Engineer: A leucine on a helix sits at the heart of this site, with hydrophobic side chains and a glutamate nearby. The target is a predicted nucleic-acid-binding PIN domain protein from Mesorhizobium, and the binder is a nanobody, numbered sequentially rather than by an antibody scheme.

Target: MNAVDTNVLIQYIVNDDAEQFAKAEAFMKGRNSDDPAFISLIVLVELTWVLRRLYRYSREQVHAVLLLIVETAGLLIEDEFFVSTLISRGAALKDELADHLIAHSALKAGCVRTVTFDREAAARIPTMELLS

Starting binder: QVQLVESGGGLVQAGGSLRLSCAASGSIFLVLNMGWYRQAPGKERELVAAITIDGKTNYADSVKGRFTISRDNAKNTVYLQMNSLKPEDTAVYYCNFFVLSLDAGGLVHEDYWGKGTPVTVSS

The two are predicted to dock like this:
Amino acid sequence: MNAVDTNVLIQYIVNDDAEQFAKAEAFMKGRNSDDPAFISLIVLVELTWVLRRLYRYSREQVHAVLLLIVETAGLLIEDEFFVSTLISRGAALKDELADHLIAHSALKAGCVRTVTFDREAAARIPTMELLS
Amino acid sequence: QVQLVESGGGLVQAGGSLRLSCAASGSIFLVLNMGWYRQAPGKERELVAAITIDGKTNYADSVKGRFTISRDNAKNTVYLQMNSLKPEDTAVYYCNFFVLSLDAGGLVHEDYWGKGTPVTVSS
């Protein structure tokens, strides 16, 4: 099983560089349920940021990309059940996905809370605490 | 899985206006590019106007200043406002969506085409 870096996913999704797309397409065609490409939480967060900030995708367009990824048989997301649930509940539509993944990763490491300057994240994520 | 439905065609007098629309429906998908093409009898299909996901437009020289393409991403709909119509604009107009979607569980790029809507401009 191979992992993918953000730039491979971006080149395949956006399809604006013919040479890079052809290479990404060839790799993607080889992926299936028996030999998927692994997508880490870090890659997923970076993908969202790149689409929003560099490619100027709307929240709705990023949400559509994330739903497509979740439903693709040849793509395996880290902590798939938790992450697919977040995406299906529309975390990307609210620009909340990264905050939930940050807090989730901290809990997996044995942390009791995550400190933040983000008032809205602290209000909605029980293990996030506003740093004042 | 993605289905395109065109509307707004018909018969119009020279100098008149028509507004074409085309909507996509179906499974989860992302429309990257939308466009309008036309085909007059005995001629090849030609690009009329295209619009990218971020709103950049491209027009055939023959329609610049008279036709305007726009898109509504929330409705997955493309529009073509056709003003100052000429008999030379008589054709069947087809919408085209370039789409990222699922096909048999795989993530693919595909072109989808409408069935066409006829436009006749009488002199």

Analyst: All the structures and changes in binding here are computed, with none measured. Each design is compared with the working design, meaning the best so far.

Engineer: Binder L107, in CDR3, rests against target Y12 and L68, and its backbone hydrogen-bonds to Y12. What is your best estimate: does L107E strengthen, weaken or preserve binding?

Analyst: Weakens it greatly, by this estimate. No reliable pose emerges, probably because a charge is costly to bury against those side chains.

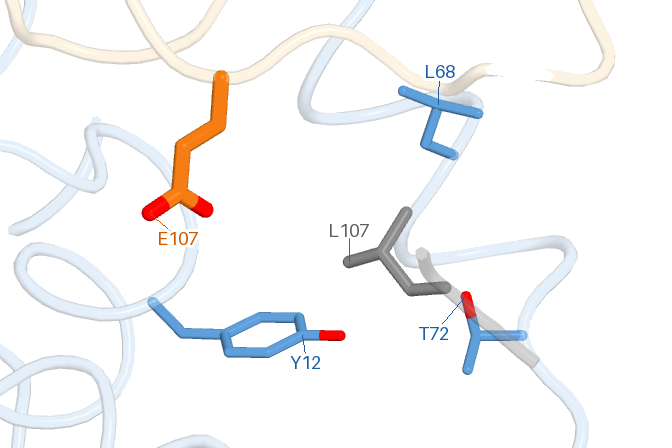
L107E laid onto the earlier pose, with the old side chain gray, the new one orange, and target Y12, L68 and T72 blue. Here and below, any dashes link polar atoms that lie close in one sampled model; the description keeps to bonds found in a majority of the models.

Engineer: Binder L102, also in CDR3, touches target L68 and E71. Does L102H raise, lower or preserve binding?

Analyst: Lowers it sharply in the prediction, leaving the binder's placement uncertain. A polar ring is probably a poor cover for target L68.

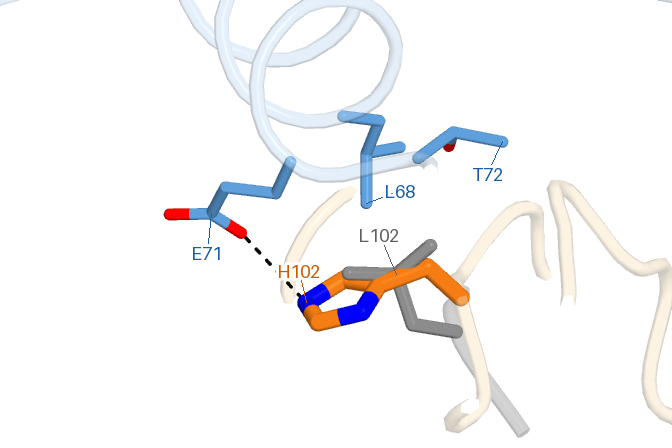
L102H beside target L68, E71 and T72.

Engineer: Binder I53, in CDR2, meets target Y57 and Q61, while binder L107 lies on target Y12 and L68. Does I53S with L107P enhance affinity?

Analyst: No, predicted affinity is much diminished, and no dependable complex forms. Serine offers less hydrophobic surface and proline may distort the loop, but their effects can't be separated.

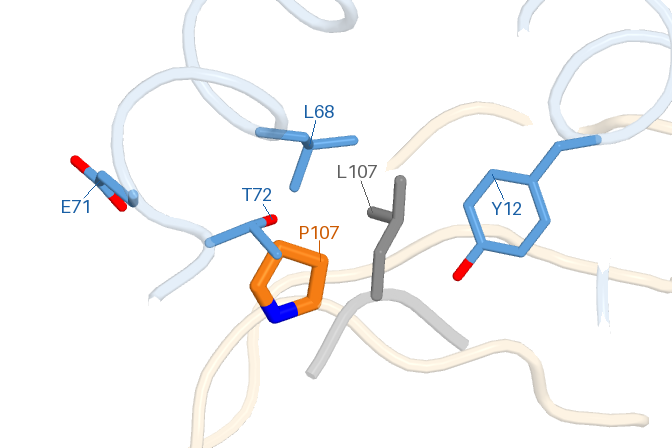
L107P with target Y12, L68, E71 and T72.

Engineer: In CDR3, F98 grazes target N15 and S101 grazes target L68. Does the design with F98T and S101P outperform the working design?

Analyst: It is predicted to underperform badly, with no settled pose. Such light contacts don't explain that, though either mutation might alter the loop's shape.

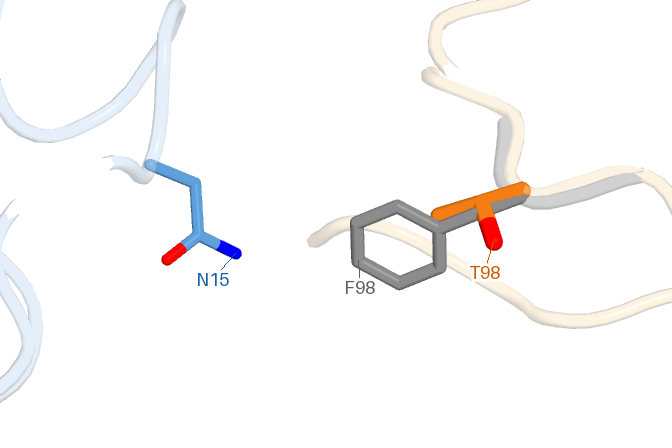
F98T laid onto the earlier pose, near target N15.

Engineer: Binder F29, in CDR1, only brushes target A64. My budget covers only improvements in binding. Does F29L qualify?

Analyst: It doesn't; predicted binding is flat. The leucine reaches target L68 and binder L107 gains target T72, but binder I28 loses L68, so the changes may cancel. The starting sequence remains the working design.

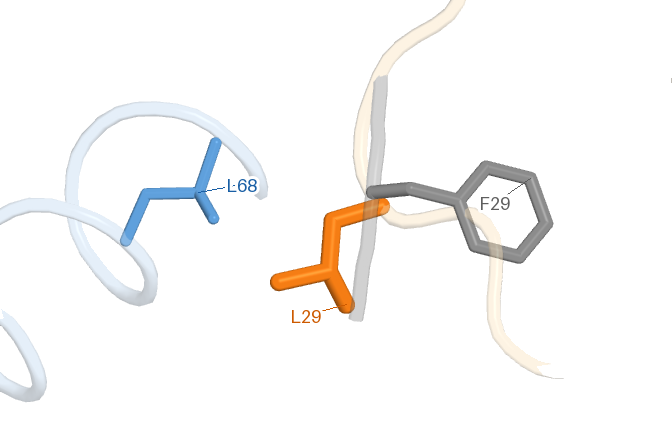
F29L next to target L68.

Engineer: Binder I28, in CDR1, lies against target L67 and L68. Give me a call on I28K: keep, cut or indifferent?

Analyst: Keep; predicted binding improves. The lysine lies along target E71 and forms a salt bridge with it. That pairing seems to outweigh a lost backbone hydrogen bond between binder G105 and target A73. I28K enters the working design.

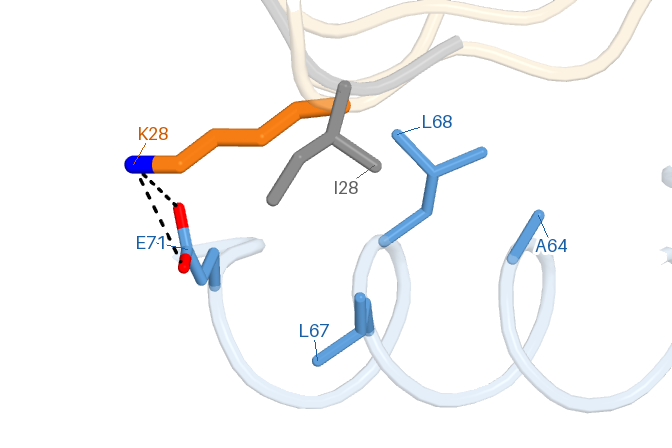
I28K with target A64, L67, L68 and E71.

Engineer: Binder L30, in CDR1, now contacts target Q61 and A64. Would you estimate that L30I strengthens, weakens or preserves binding?

Analyst: Preserves it, by this estimate. Isoleucine meets target Y57, Q61 and V65. Binder F98 settles against target N15, while binder K28 loses its packing on target E71. Either isomer seems to fit, and L30 stays.

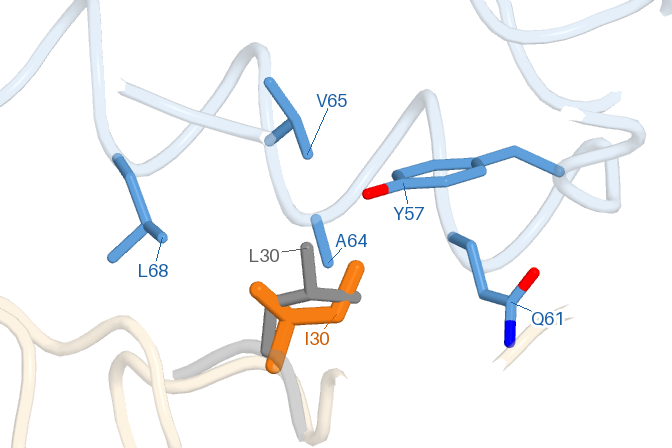
L30I among target Y57, Q61, A64, V65 and L68.

Engineer: Binder E110, in CDR3, has no lasting contact with the target. Tell me whether E110A raises, lowers or preserves binding.

Analyst: Raises it, as modelled, so E110A is carried forward. Alanine makes no lasting contact either. Binder F98 gains packing on target N15 and binder G105 regains its bond to target A73, while binder N73 leaves target Q61. The benefit looks indirect, perhaps through loop shape or reduced negative charge.

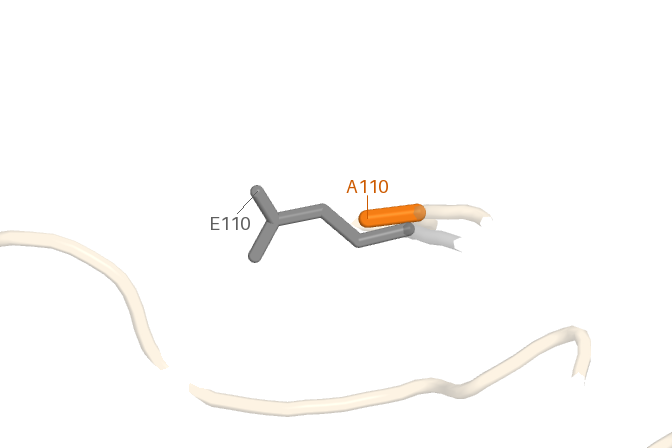
E110A, with no target residue close enough to draw.

Engineer: Binder F98 now leans on target N15. Does F98R show enhanced affinity over the working design?

Analyst: No, predicted affinity is diminished. Arginine only skims target N15, and binder H109 loses its contact there too. The phenyl ring may help organize this part of CDR3.

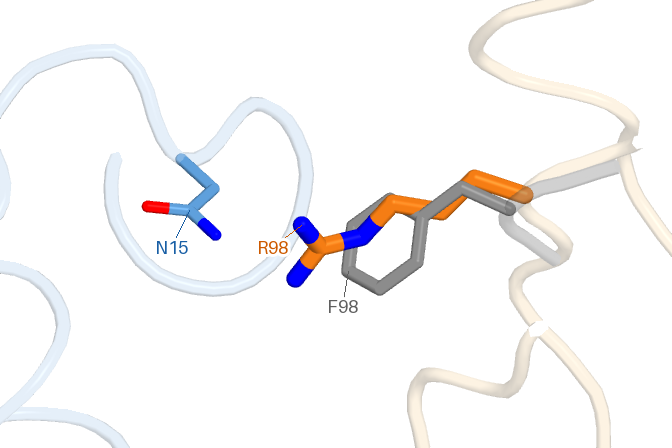
F98R near target N15.

Engineer: Back in CDR2, I53 sits against target Y57 and Q61. Is it fair to say that I53K outperforms the working design?

Analyst: No, it is predicted to underperform by a wide margin. Lysine touches target V14 and Y57, giving up Q61. Binder K28 and H109 lose their packing on target E71 and N15, respectively, and the bond to target A73 goes. A long, charged side chain here may unsettle the wider interface.

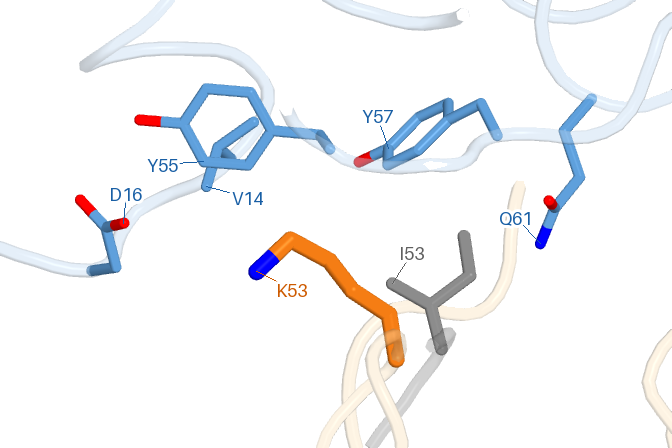
I53K with target V14, D16, Y55, Y57 and Q61.

Engineer: Binder L102 now nestles against target L68, E71 and T72. Does L102F qualify for my budget?

Analyst: It doesn't; predicted binding falls steeply, and no convincing pose remains. Since histidine also fares badly, I suspect this spot needs leucine's shape as well as its hydrophobicity.

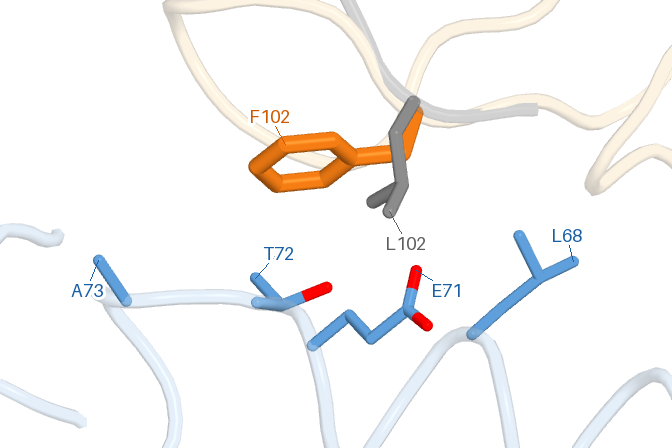
L102F beside target L68, E71, T72 and A73.

Engineer: Binder K28 pairs with target E71, while G106, in CDR3, has no regular target partner. K28R with G106S: keep, cut or indifferent?

Analyst: Keep; computed binding improves, and both join the working design. Arginine retains the packing and salt bridge at target E71 and adds contact with L67, while serine finds no regular partner. The added contact may help, but neither mutation is tested alone, so neither gets the credit.

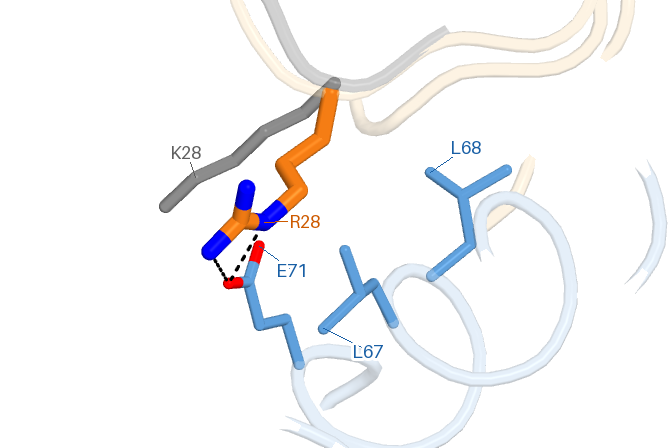
K28R with target L67, L68 and E71.

Engineer: Binder R28 spans target L67 and E71, and L100, in CDR3, touches target I13 and L68. What is your estimate for R28M with L100A: stronger, weaker or unchanged?

Analyst: Far weaker, by this estimate, with no trustworthy pose. Methionine cannot form the salt bridge, and alanine probably leaves a hydrophobic gap. Either or both could be responsible.

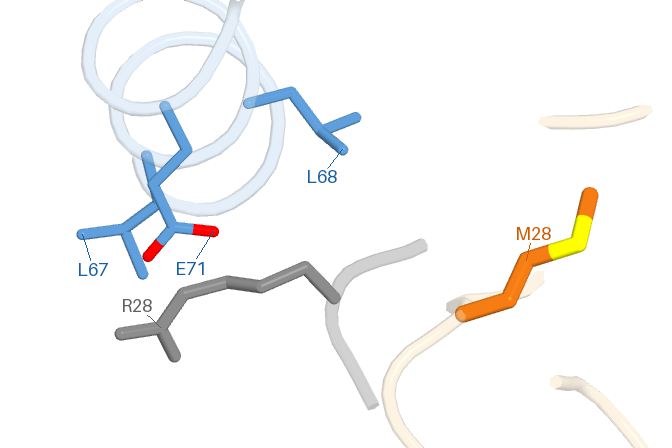
R28M laid onto the earlier pose, near target L67, L68 and E71.

Engineer: Binder H109, in CDR3, hydrogen-bonds to the backbone of target Y12 and touches Y12, N15 and F21. Does H109W raise, lower or preserve binding?

Analyst: Lowers it greatly, as computed. Tryptophan still meets target Y12 and F21, but loses the hydrogen bond and the N15 contact. A new hydrogen bond from binder N73 to target Q61 doesn't compensate. Histidine's smaller ring probably places a nitrogen where the target backbone can use it.

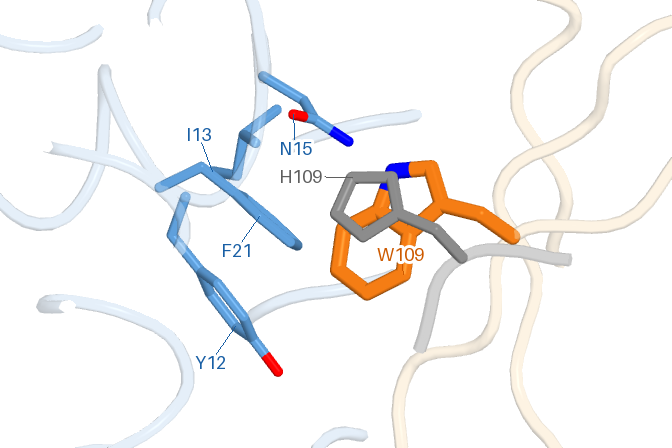
H109W among target Y12, I13, N15 and F21.

Engineer: In CDR1, R28 contacts target L67 and E71, while L32 lightly brushes target I13, V14, N15 and Y57. Does R28K with L32W enhance affinity?

Analyst: No, expected affinity is severely diminished, and the pose is unresolved. Lysine is tolerated at binder position 28 in earlier designs, so crowding by tryptophan is my suspicion, though this pair doesn't isolate it.

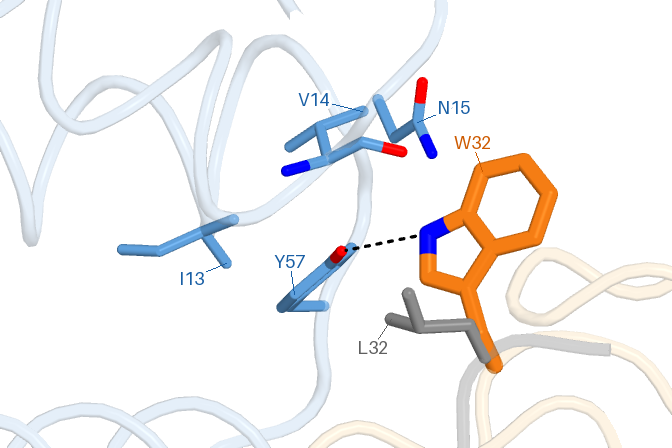
L32W with target I13, V14, N15 and Y57.

Engineer: Binder L107 still lies on target Y12 and L68, with its backbone bonded to Y12. Would L107V outperform the working design?

Analyst: It underperforms heavily in the prediction, with no clear placement. Valine is hydrophobic but shorter, and branches nearer the backbone. Together with the glutamate result, that suggests both reach and nonpolar character matter.

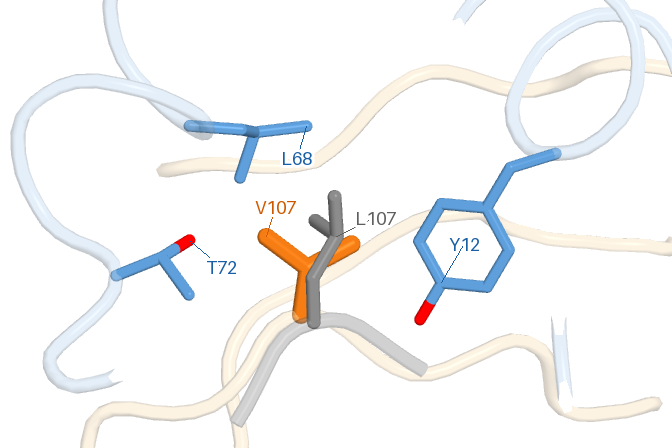
L107V beside target Y12, L68 and T72.

Engineer: Take binder R28, on target L67 and E71, and binder L100, on target I13 and L68. Does R28Y with L100M qualify as an improvement?

Analyst: It doesn't; modelled binding drops a long way, and the pose shifts. Tyrosine touches target L67 and E71 without a salt bridge, methionine keeps target I13 but loses L68, and binder H109 leaves target N15. Losing the charge pair and losing the packing may both contribute.

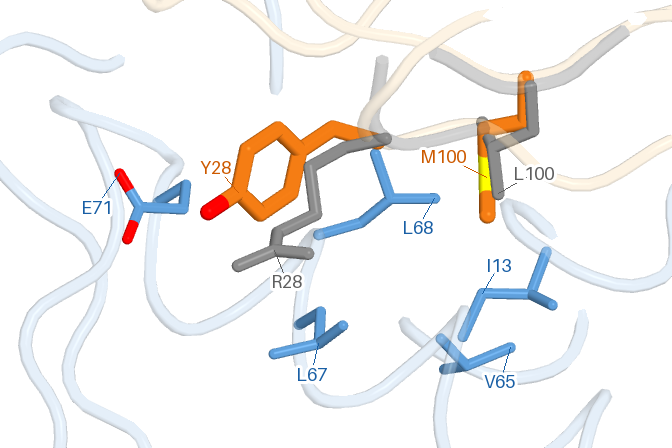
R28Y and L100M with target I13, V65, L67, L68 and E71.

Engineer: Binder L102 contacts target L68, E71 and T72, and binder G105 bonds backbone to backbone with target A73. Your call on L102Y with G105A: keep, cut or indifferent?

Analyst: Cut; predicted binding is far worse, and no credible pose appears. Tyrosine fits the pattern of rings faring poorly at binder position 102, but alanine could also strain a turn that needs glycine.

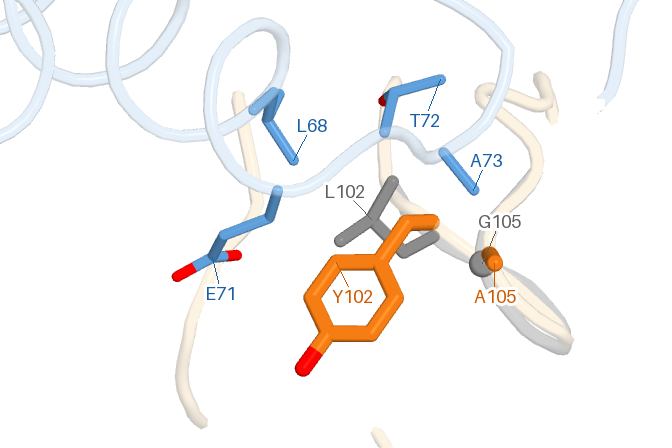
L102Y and G105A near target L68, E71, T72 and A73.

Engineer: Which design comes out best overall?

Analyst: The one carrying I28R, G106S and E110A relative to the start. It is predicted to bind far better than the starting binder, with a confidently modelled interface.

Final binder: QVQLVESGGGLVQAGGSLRLSCAASGSRFLVLNMGWYRQAPGKERELVAAITIDGKTNYADSVKGRFTISRDNAKNTVYLQMNSLKPEDTAVYYCNFFVLSLDAGSLVHADYWGKGTPVTVSS

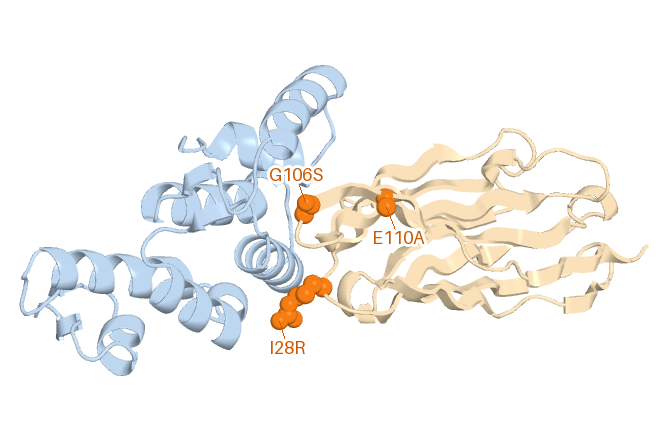
The whole final complex, with the target pale blue, the binder pale orange, and side chains that differ from the start as orange spheres.

Engineer: So what does this target want from a binder?

Analyst: The predictions favor leucines at binder positions 100, 102 and 107, gathered around target L68, although position 100 is only changed in paired mutations. They favor a long, positive side chain at binder position 28 to pair with target E71, and histidine at 109 to bond with the backbone of target Y12. Binder I53 on target Y57 and Q61, binder F98 on target N15, and the backbone bond from binder G105 to target A73 round out the interface. Binder position 30 accepts leucine or isoleucine, and 110 does better with alanine than glutamate.

On the binder, the predictions argue against rings at 102, glutamate or valine at 107, positive charges at 53 or 98, and tryptophan at 109. Above all, they favor a closely fitted aliphatic center with a salt bridge at its edge.